Designing an antibody Fv against a Bacillota polymerase nucleotidyl transferase domain-containing protein

Target sequence: MCDKTQLDIILRQISDYSKELFGDKFKNIILYGSCARGDYDEESDIDIMIMVDMPKDELYKYRKFITDFCADLDLENNVFLSPKLQSLPFFNEWKNTLPFYQNVIKDGVLYA

Starting Fv, numbered sequentially along its heavy (H:) and light (L:) chains: VH: QVQLVQSGAEVKKPGASVKVSCKASGYTFDYYFMHWVRQAPGQGLEWIGKIIPLLGTTHFNQKFEDRATLTVDRSTSTVYMELSSLRSEDTAVYYCAKRYLLQLKYWGQGTTVTVSS VL: DIQMTQSPSSLSASVGDRVTITCRTSGNIGISLAWYQQKPGKAPKLLIYNANTLADAVPSRFSGSGSGTDYTLTISSLQPEDFATYYCQHTYNYPWTFGGGTKVEIK

A model of the two together, with the target as the first chain:
């Protein structure tokens, strides 16, 4: 479900939490998938990419922080968040090669 | 069930230090912020600071930054709050509280610290 | 630091009365506001967060409203167990600060 008011409240909380975990290495959140394209339904996941200026191999230890926080948000808001914790260096290296990253660039909506 | 059990009451003289413990259970200790809040007798609540156990990262209210220390023992799921150079105005009940999302939902029972000459 | 000004500092009311407590902030905190109830000798209990969302197991007679700098906690029909002190608190940035409290006494 992608009610704009609810989504803004959710994304702000994820942004605030990401700033706490990553400080200045947190860059932005990108909404992608059906919510970004506007072709969602009531059962659609909310697909988000959390961009962090950190090497991929350092980032994986933060995954549980993000998934636990988003699971708590799912319960509070009755939504289905699908967070992806994304290395900025890795994204930049592969963005012209990987179809998924090309789709995020094409269709994604930057949240700041 | 989330439980936070704090150490017992302390009586200290001015200039001394106090170390209060908060033993946590019922959740994955490493991944949730633990906050500390105090309340002087008949007064309101004052935020001291927070720690994230896995990373050891802390953030303090500037008022306490030079006197407060937060540490963890991950093997016992315990957070320690130490306040040094105690003054009579540090007399208060000290609470630990576990973060849920961006709110303080689960609180310890409180530890009374009395500073008197 | 964001200052939290709570009013009144105390009030007396009868069972069944509508009670309103206000919290005013020195800067815009959006909806990043929580309300706590504290009974004597007990830790604070979270009542409301995000300005108007009831915490788990909180009776529906409690409600919150406001955004920006002006916020209200309302008890629609005061009950004997609502004798307590109430605090607002912001979560917008650090340090987190609390209002001075409102003591509610039942006549």
């Amino acid at each position: 479900m992608c009610d704009k008011t609810q989504l803004d409240i959710i994304l702000r909380q994820i942004s605030d939490y990401s700033k706490e975990l990553f400080g200045d290495k947190f860059k932005n959140i990108i909404l992608y998938g059906s919510c970004a394209r506007g072709d969602y339904d009531e059962e659609s996941d909310i697909d988000i990419m959390i961009m962090v200026d950190m090497p991929k191999d350092e980032l994986y230890k933060y995954r549980k922080f993000i998934t636990d926080f988003c699971a708590d948000l799912d319960l509070e808001n009755n939504v289905f968040l699908s967070p992806k914790l994304q290395s900025l260096p890795f994204f930049n290296e592969w963005k012209n090669t990987l179809p998924f990253y090309q789709n995020v660039i094409k269709d994604g909506v930057l949240y700041a | 069930q989330v439980q936070l059990v704090q150490s017992g009451a302390e009586v200290k003289k001015p200039g001394a230090s106090v170390k209060v413990s908060c033993k946590a259970s019922g959740y994955t200790f490493d991944y949730y912020f633990m906050h500390w809040v105090r309340q002087a007798p008949g007064q309101g609540l004052e935020w001291i600071g927070k720690i994230i156990p896995l990373l050891g990262t802390t953030h303090f209210n500037q008022k306490f930054e030079d006197r407060a220390t937060l540490t963890v023992d991950r093997s016992t799921s315990t957070v320690y709050m130490e306040l040094s150079s105690l003054r009579s105005e540090d007399t208060a009940v000290y609470y630990c509280a576990k973060r849920y999302l961006l709110q303080l939902k689960y609180w310890g029972q409180g530890t009374t610290v009395t500073v008197s000459s | 630091d964001i200052q939290m000004t709570q009013s009144p500092s105390s009030l007396s009311a009868s069972v069944g009365d509508r009670v309103t407590i206000t919290c005013r902030t020195s800067g815009n905190i959006g909806i990043s506001l929580a309300w706590y109830q504290q009974k004597p000798g007990k830790a604070p209990k979270l009542l409301i967060y995000n300005a108007n969302t009831l915490a788990d197991a909180v009776p529906s007679r409690f409600s919150g409203s406001g955004s920006g700098t002006d916020y209200t906690l309302t008890i629609s029909s005061l009950q004997p167990e609502d004798f307590a002190t109430y605090y607002c608190q912001h979560t917008y940035n650090y340090p987190w600060t609390f209002g001075g409290g409102t003591k509610v006494e039942i006549k």

All structures and changes in binding described here are computed predictions, and none was checked by measurement.

Q: The starting design is the first template, the running best that each variant is built on and compared with. Its H:Phe33, in CDR-H1, packs against target Tyr17 and Glu20. What does H:F33K do?

A: The variant ranks far lower, and the mutation is dropped. No reliable binding pose emerges. Lysine could in principle pair with Glu20, but H:Lys50 and H:Arg99 already do, so it probably gives up useful ring packing for a redundant charge.

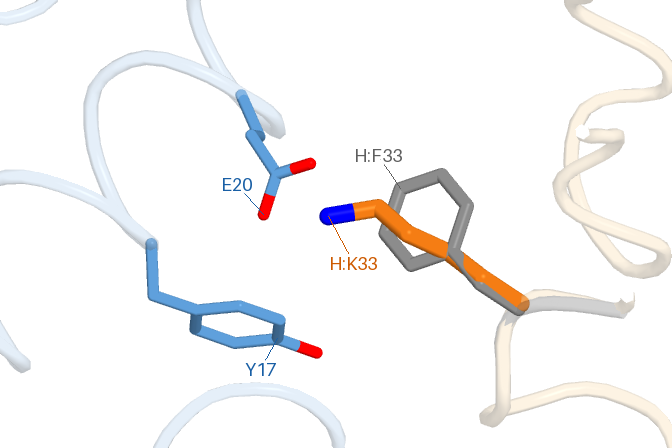
H:F33K laid onto the template's pose near target Tyr17 and Glu20, with the old side chain gray, the new one orange and target residues blue. Throughout, dashed lines are the polar contacts of just the one model drawn; the description keeps to bonds found in a majority of the models.

Q: H:Tyr32, also in CDR-H1, only grazes target Asp68 and Asp72. How does H:Y32L fare?

A: It ranks far below the template, which is kept. The complex cannot be modelled with confidence. Such faint contacts do not explain so large a drop, though the ring may help hold the loop in shape.

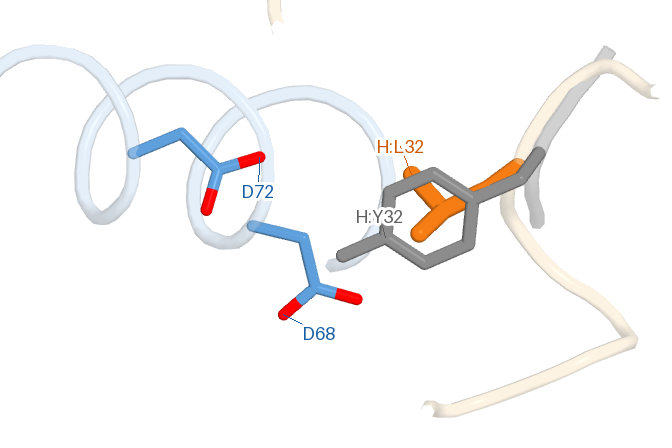
H:Y32L beside target Asp68 and Asp72.

Q: In CDR-H2, H:Leu55 rests on target Tyr62 and Phe65. What follows from H:L55Q?

A: The variant ranks lower and is set aside. Glutamine still reaches Tyr62 but loses Phe65. Its polar amide is probably a poorer partner for this aromatic patch than leucine's hydrocarbon tip.

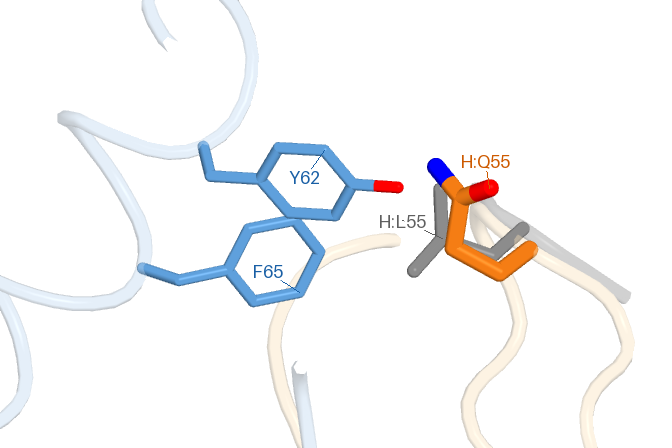
H:L55Q with target Tyr62 and Phe65.

Q: H:Leu101, in CDR-H3, lies against target Phe69, Asp72, Leu73 and Glu76. What is the effect of H:L101Y?

A: This variant ranks much lower, so leucine stays. The prediction settles on no dependable pose. A likely reason is that a long, rigid ring does not fit the space leucine occupies among these helical residues.

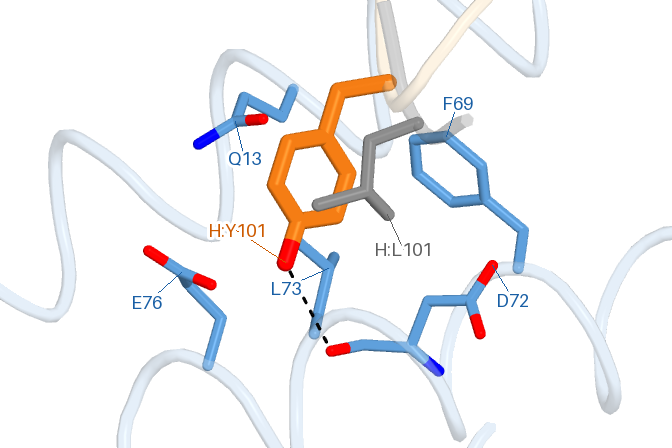
H:L101Y among target Gln13, Phe69, Asp72, Leu73 and Glu76.

Q: What about H:L101M, at the same leucine lying against Phe69, Asp72, Leu73 and Glu76?

A: It ranks lower and is not kept. Methionine touches the same residues, so the contacts alone do not account for the difference. Leucine's branched shape may fill the site more snugly than a flexible, unbranched chain.

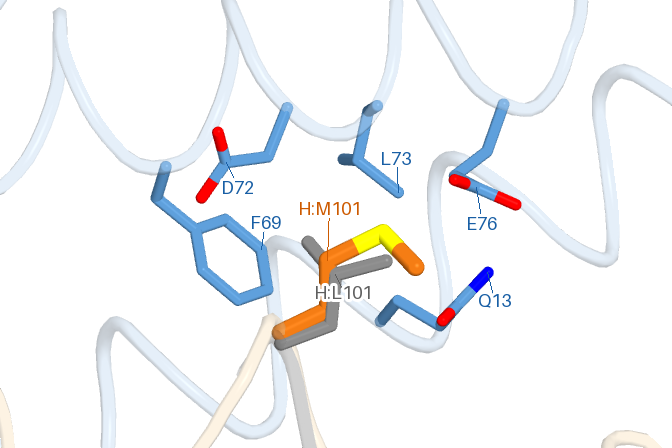
H:L101M among target Gln13, Phe69, Asp72, Leu73 and Glu76.

Q: H:Tyr100, in CDR-H3, packs against target Asp72 and Glu76 and forms a hydrogen bond with Glu76. Where does H:Y100A rank?

A: Far lower, leaving the template unchanged. The variant has no trustworthy placement on the target. Alanine removes both the ring and the hydroxyl, and the lost reach toward these acidic residues is the probable cost.

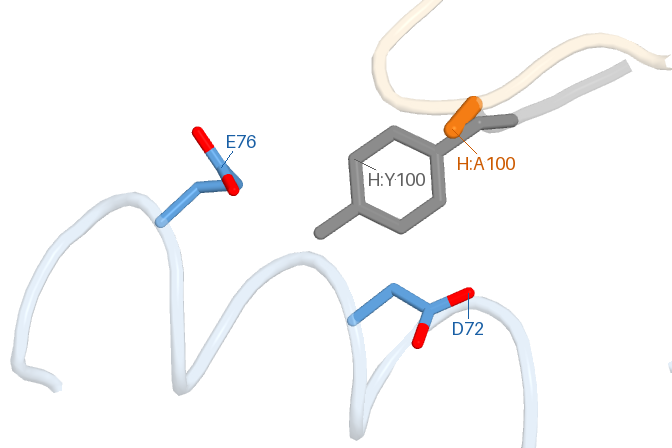
H:Y100A laid onto the template's pose, with target Asp72 and Glu76.

Q: H:F33Y adds a hydroxyl to the CDR-H1 ring that packs against target Tyr17 and Glu20. What happens?

A: The variant ranks far lower and is discarded. Its binding pose is uncertain. The hydroxyl may crowd the site or be buried without a partner. Together with the lysine result, this suggests that the position needs a nonpolar side chain close to phenylalanine in shape.

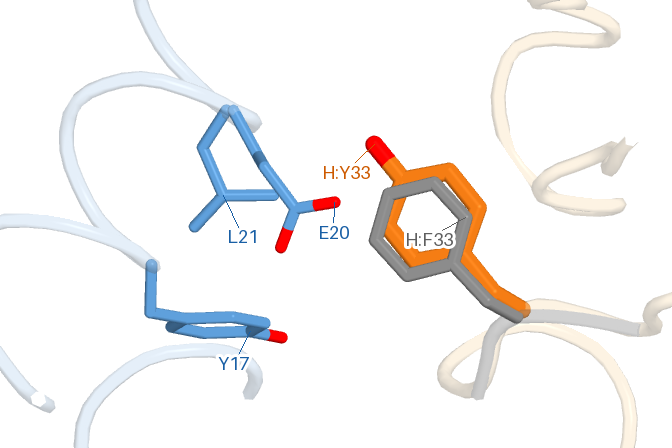
H:F33Y laid onto the template's pose, with target Tyr17, Glu20 and Leu21.

Q: H:Gln103, in CDR-H3, makes no consistent contact with the target. What comes of H:Q103R?

A: The variant ranks higher and becomes the template. Arginine forms a salt bridge with target Glu76, and the neighborhood adjusts. The framework residue L:Tyr49 now packs against Glu76 as well as hydrogen bonding to it, while H:Tyr100 and H:Leu101 lose their contacts with that glutamate. A long, positive side chain on this acidic stretch of helix apparently outweighs those losses.

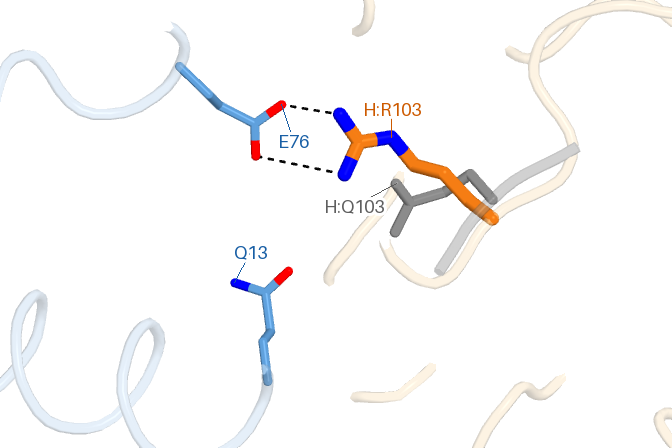
H:Q103R with target Gln13 and Glu76.

Q: In the new template, H:Tyr32 of CDR-H1 forms a hydrogen bond with target Asp72. How does H:Y32F compare?

A: It ranks lower, and tyrosine is retained. Phenylalanine packs against Asp68 but has no hydroxyl to offer Asp72, which likely explains the drop. The steeper fall with leucine hints that the ring matters too, although that variant had a different template.

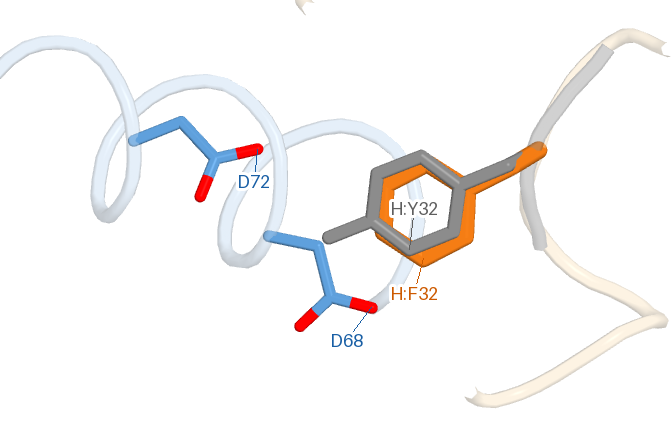
H:Y32F beside target Asp68 and Asp72.

Q: H:Tyr31, in CDR-H1, leans on target Lys64 and Phe65. What does H:Y31D bring?

A: The variant ranks far lower and goes no further. No convincing complex is predicted. Aspartate might attract Lys64, but it cannot cover Phe65 as a ring does, and it may be repelled by nearby target Asp68.

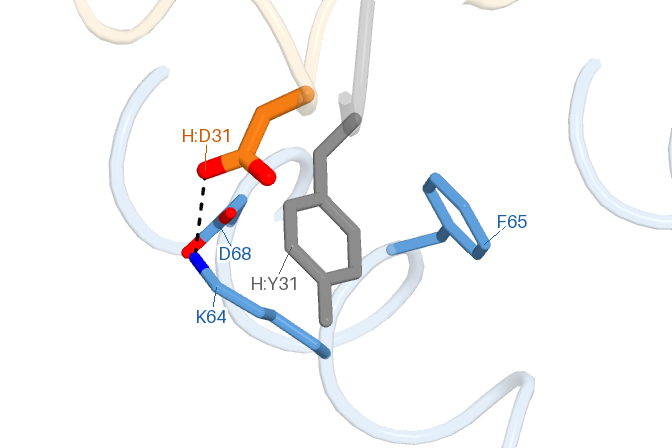
H:Y31D with target Lys64, Phe65 and Asp68.

Q: H:Arg99, in CDR-H3, makes a salt bridge with target Glu20. How does H:R99K turn out?

A: Much lower in rank, so arginine remains. The pose becomes unreliable even though the charge is preserved. Arginine's longer reach and flat guanidinium group, which can donate several hydrogen bonds, probably give a geometry that lysine cannot reproduce.

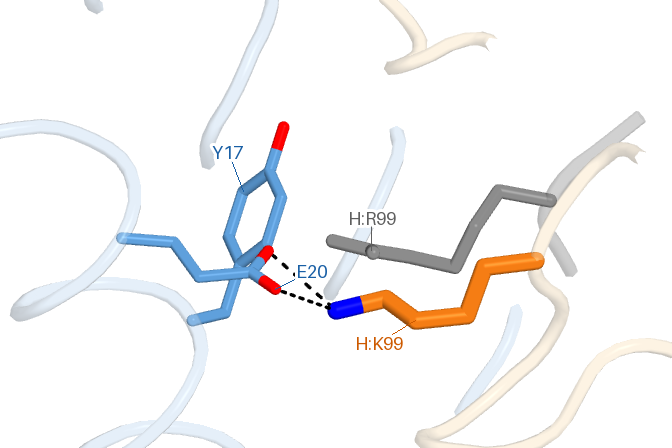
H:R99K with target Tyr17 and Glu20.

Q: In the current template, H:Tyr100 of CDR-H3 packs only against target Asp72. What is the result of H:Y100S?

A: The variant ranks lower and is left behind. Serine keeps no lasting contact with the target. As with alanine, a short side chain seems unable to span the gap. The penalty may be milder here because H:Arg103 now holds Glu76, but both the substitution and the template differ, so that is uncertain.

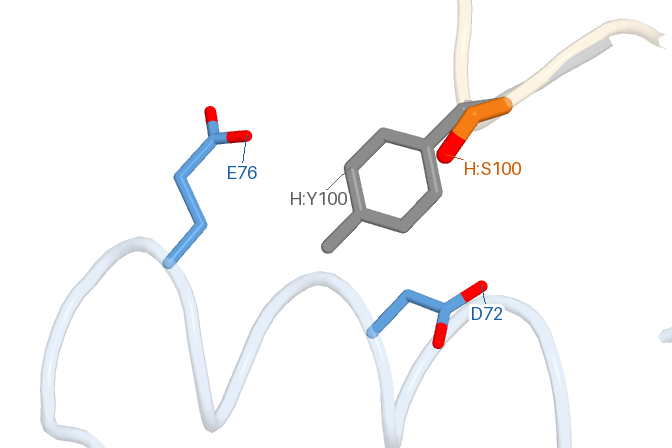
H:Y100S with target Asp72 and Glu76.

Q: H:Ile52, in CDR-H2, packs against target Phe65. What does H:I52R change?

A: It ranks far lower, and the template stands. The Fv finds no well-defined position on the target. Arginine likely forces a long, charged group into a nonpolar spot suited to a compact side chain.

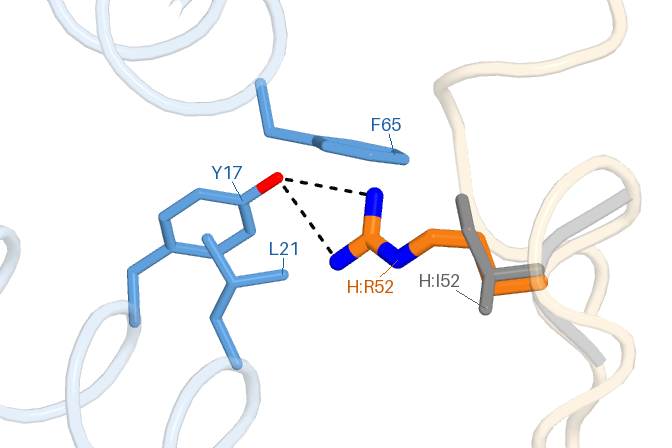
H:I52R with target Tyr17, Leu21 and Phe65.

Q: And H:I52Y, which replaces the same isoleucine against Phe65 with a ring?

A: This variant also ranks far lower and is dropped. Again the predicted pose is doubtful. Tyrosine could stack on phenylalanine given room, but both replacements are larger than isoleucine and have polar ends, so crowding or a buried polar group could explain either result.

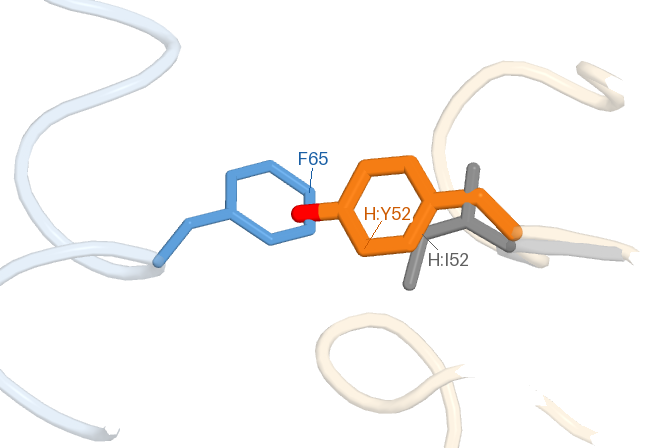
H:I52Y laid onto the template's pose, with target Phe65.

Q: H:Leu101 of CDR-H3 now contacts target Phe69, Asp72 and Leu73. How does H:L101T do?

A: It ranks below the template and is not adopted. Threonine keeps those neighbors and adds a hydrogen bond to Glu76. H:Tyr100 regains packing on Glu76, while L:Tyr49 loses its hydrogen bond there. One hydrogen bond is thus traded for another, and the smaller side chain probably covers Phe69 and Leu73 less well. With tyrosine and methionine also ranking lower, leucine's size and shape appear to suit this site.

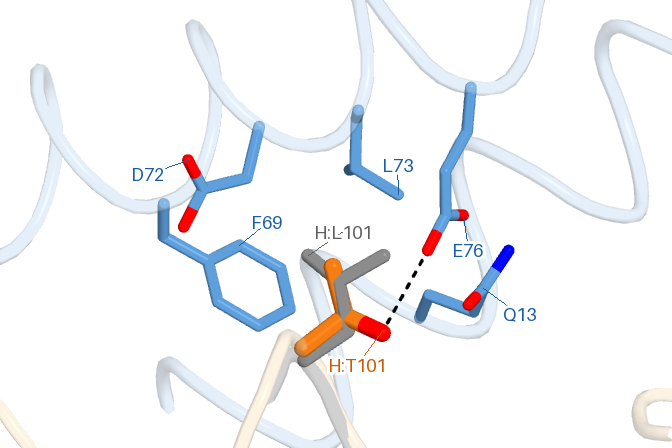
H:L101T among target Gln13, Phe69, Asp72, Leu73 and Glu76.

Q: H:Leu102, in CDR-H3, packs against target Gln13 and Phe69. Where does H:L102F land?

A: The variant ranks far higher and becomes the template. Phenylalanine keeps Gln13 and Phe69 and also reaches Asp16 and Tyr17. The broader ring probably fills space that leucine left open between two target helices, next to the aromatic Tyr17 and Phe69.

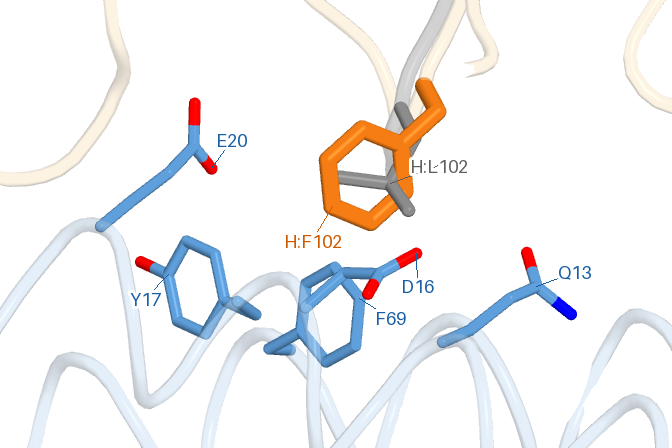
H:L102F with target Gln13, Asp16, Tyr17, Glu20 and Phe69.

The best design overall carries H:Q103R + H:L102F. It ranks far higher than the starting design, and its interface is predicted with confidence.

Final sequence: VH: QVQLVQSGAEVKKPGASVKVSCKASGYTFDYYFMHWVRQAPGQGLEWIGKIIPLLGTTHFNQKFEDRATLTVDRSTSTVYMELSSLRSEDTAVYYCAKRYLFRLKYWGQGTTVTVSS VL: DIQMTQSPSSLSASVGDRVTITCRTSGNIGISLAWYQQKPGKAPKLLIYNANTLADAVPSRFSGSGSGTDYTLTISSLQPEDFATYYCQHTYNYPWTFGGGTKVEIK

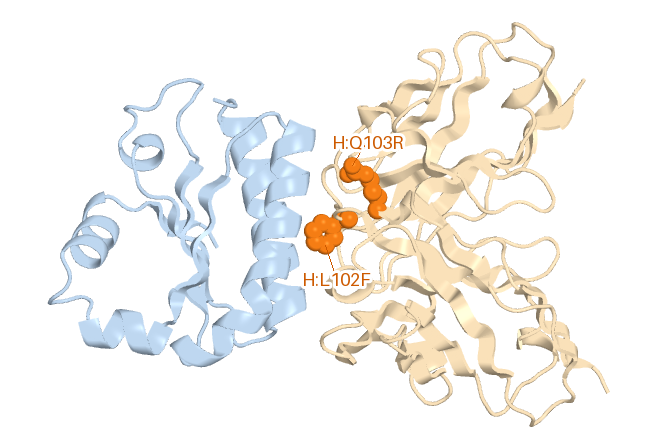
The whole final complex, with the target pale blue, the binder pale orange and the side chains that differ from the start as orange spheres.

The predictions favor a binder that covers this target's exposed aromatic residues with closely fitted side chains. Around target Phe69, that means leucine at H:101 and phenylalanine at H:102, with the latter joining H:Phe33 on target Tyr17. Around target Phe65, it means a ring at H:31, compact isoleucine at H:52 and nonpolar leucine at H:55.

The target's acidic residues favor arginines and tyrosines. H:Arg99 pairs with Glu20, H:Arg103 pairs with Glu76, and H:Tyr32 and H:Tyr100 lie near Asp72. Other contacts in the final model were never varied, so their importance is untested: H:Lys50 and L:Tyr94 with Glu20, H:Leu54 with Phe65, L:Tyr49 with Glu76, L:Ile31 with Ile9, and L:Tyr92 with Arg12.

The predictions disfavor charged or polar replacements on the aromatic patches, larger side chains at H:52 and H:101, and small ones at H:100. Even close substitutes rank lower, including tyrosine at H:33, phenylalanine at H:32, lysine at H:99 and methionine at H:101. The predicted gains come from giving an idle position a complementary charge and from enlarging a nonpolar side chain where the target appears to have room.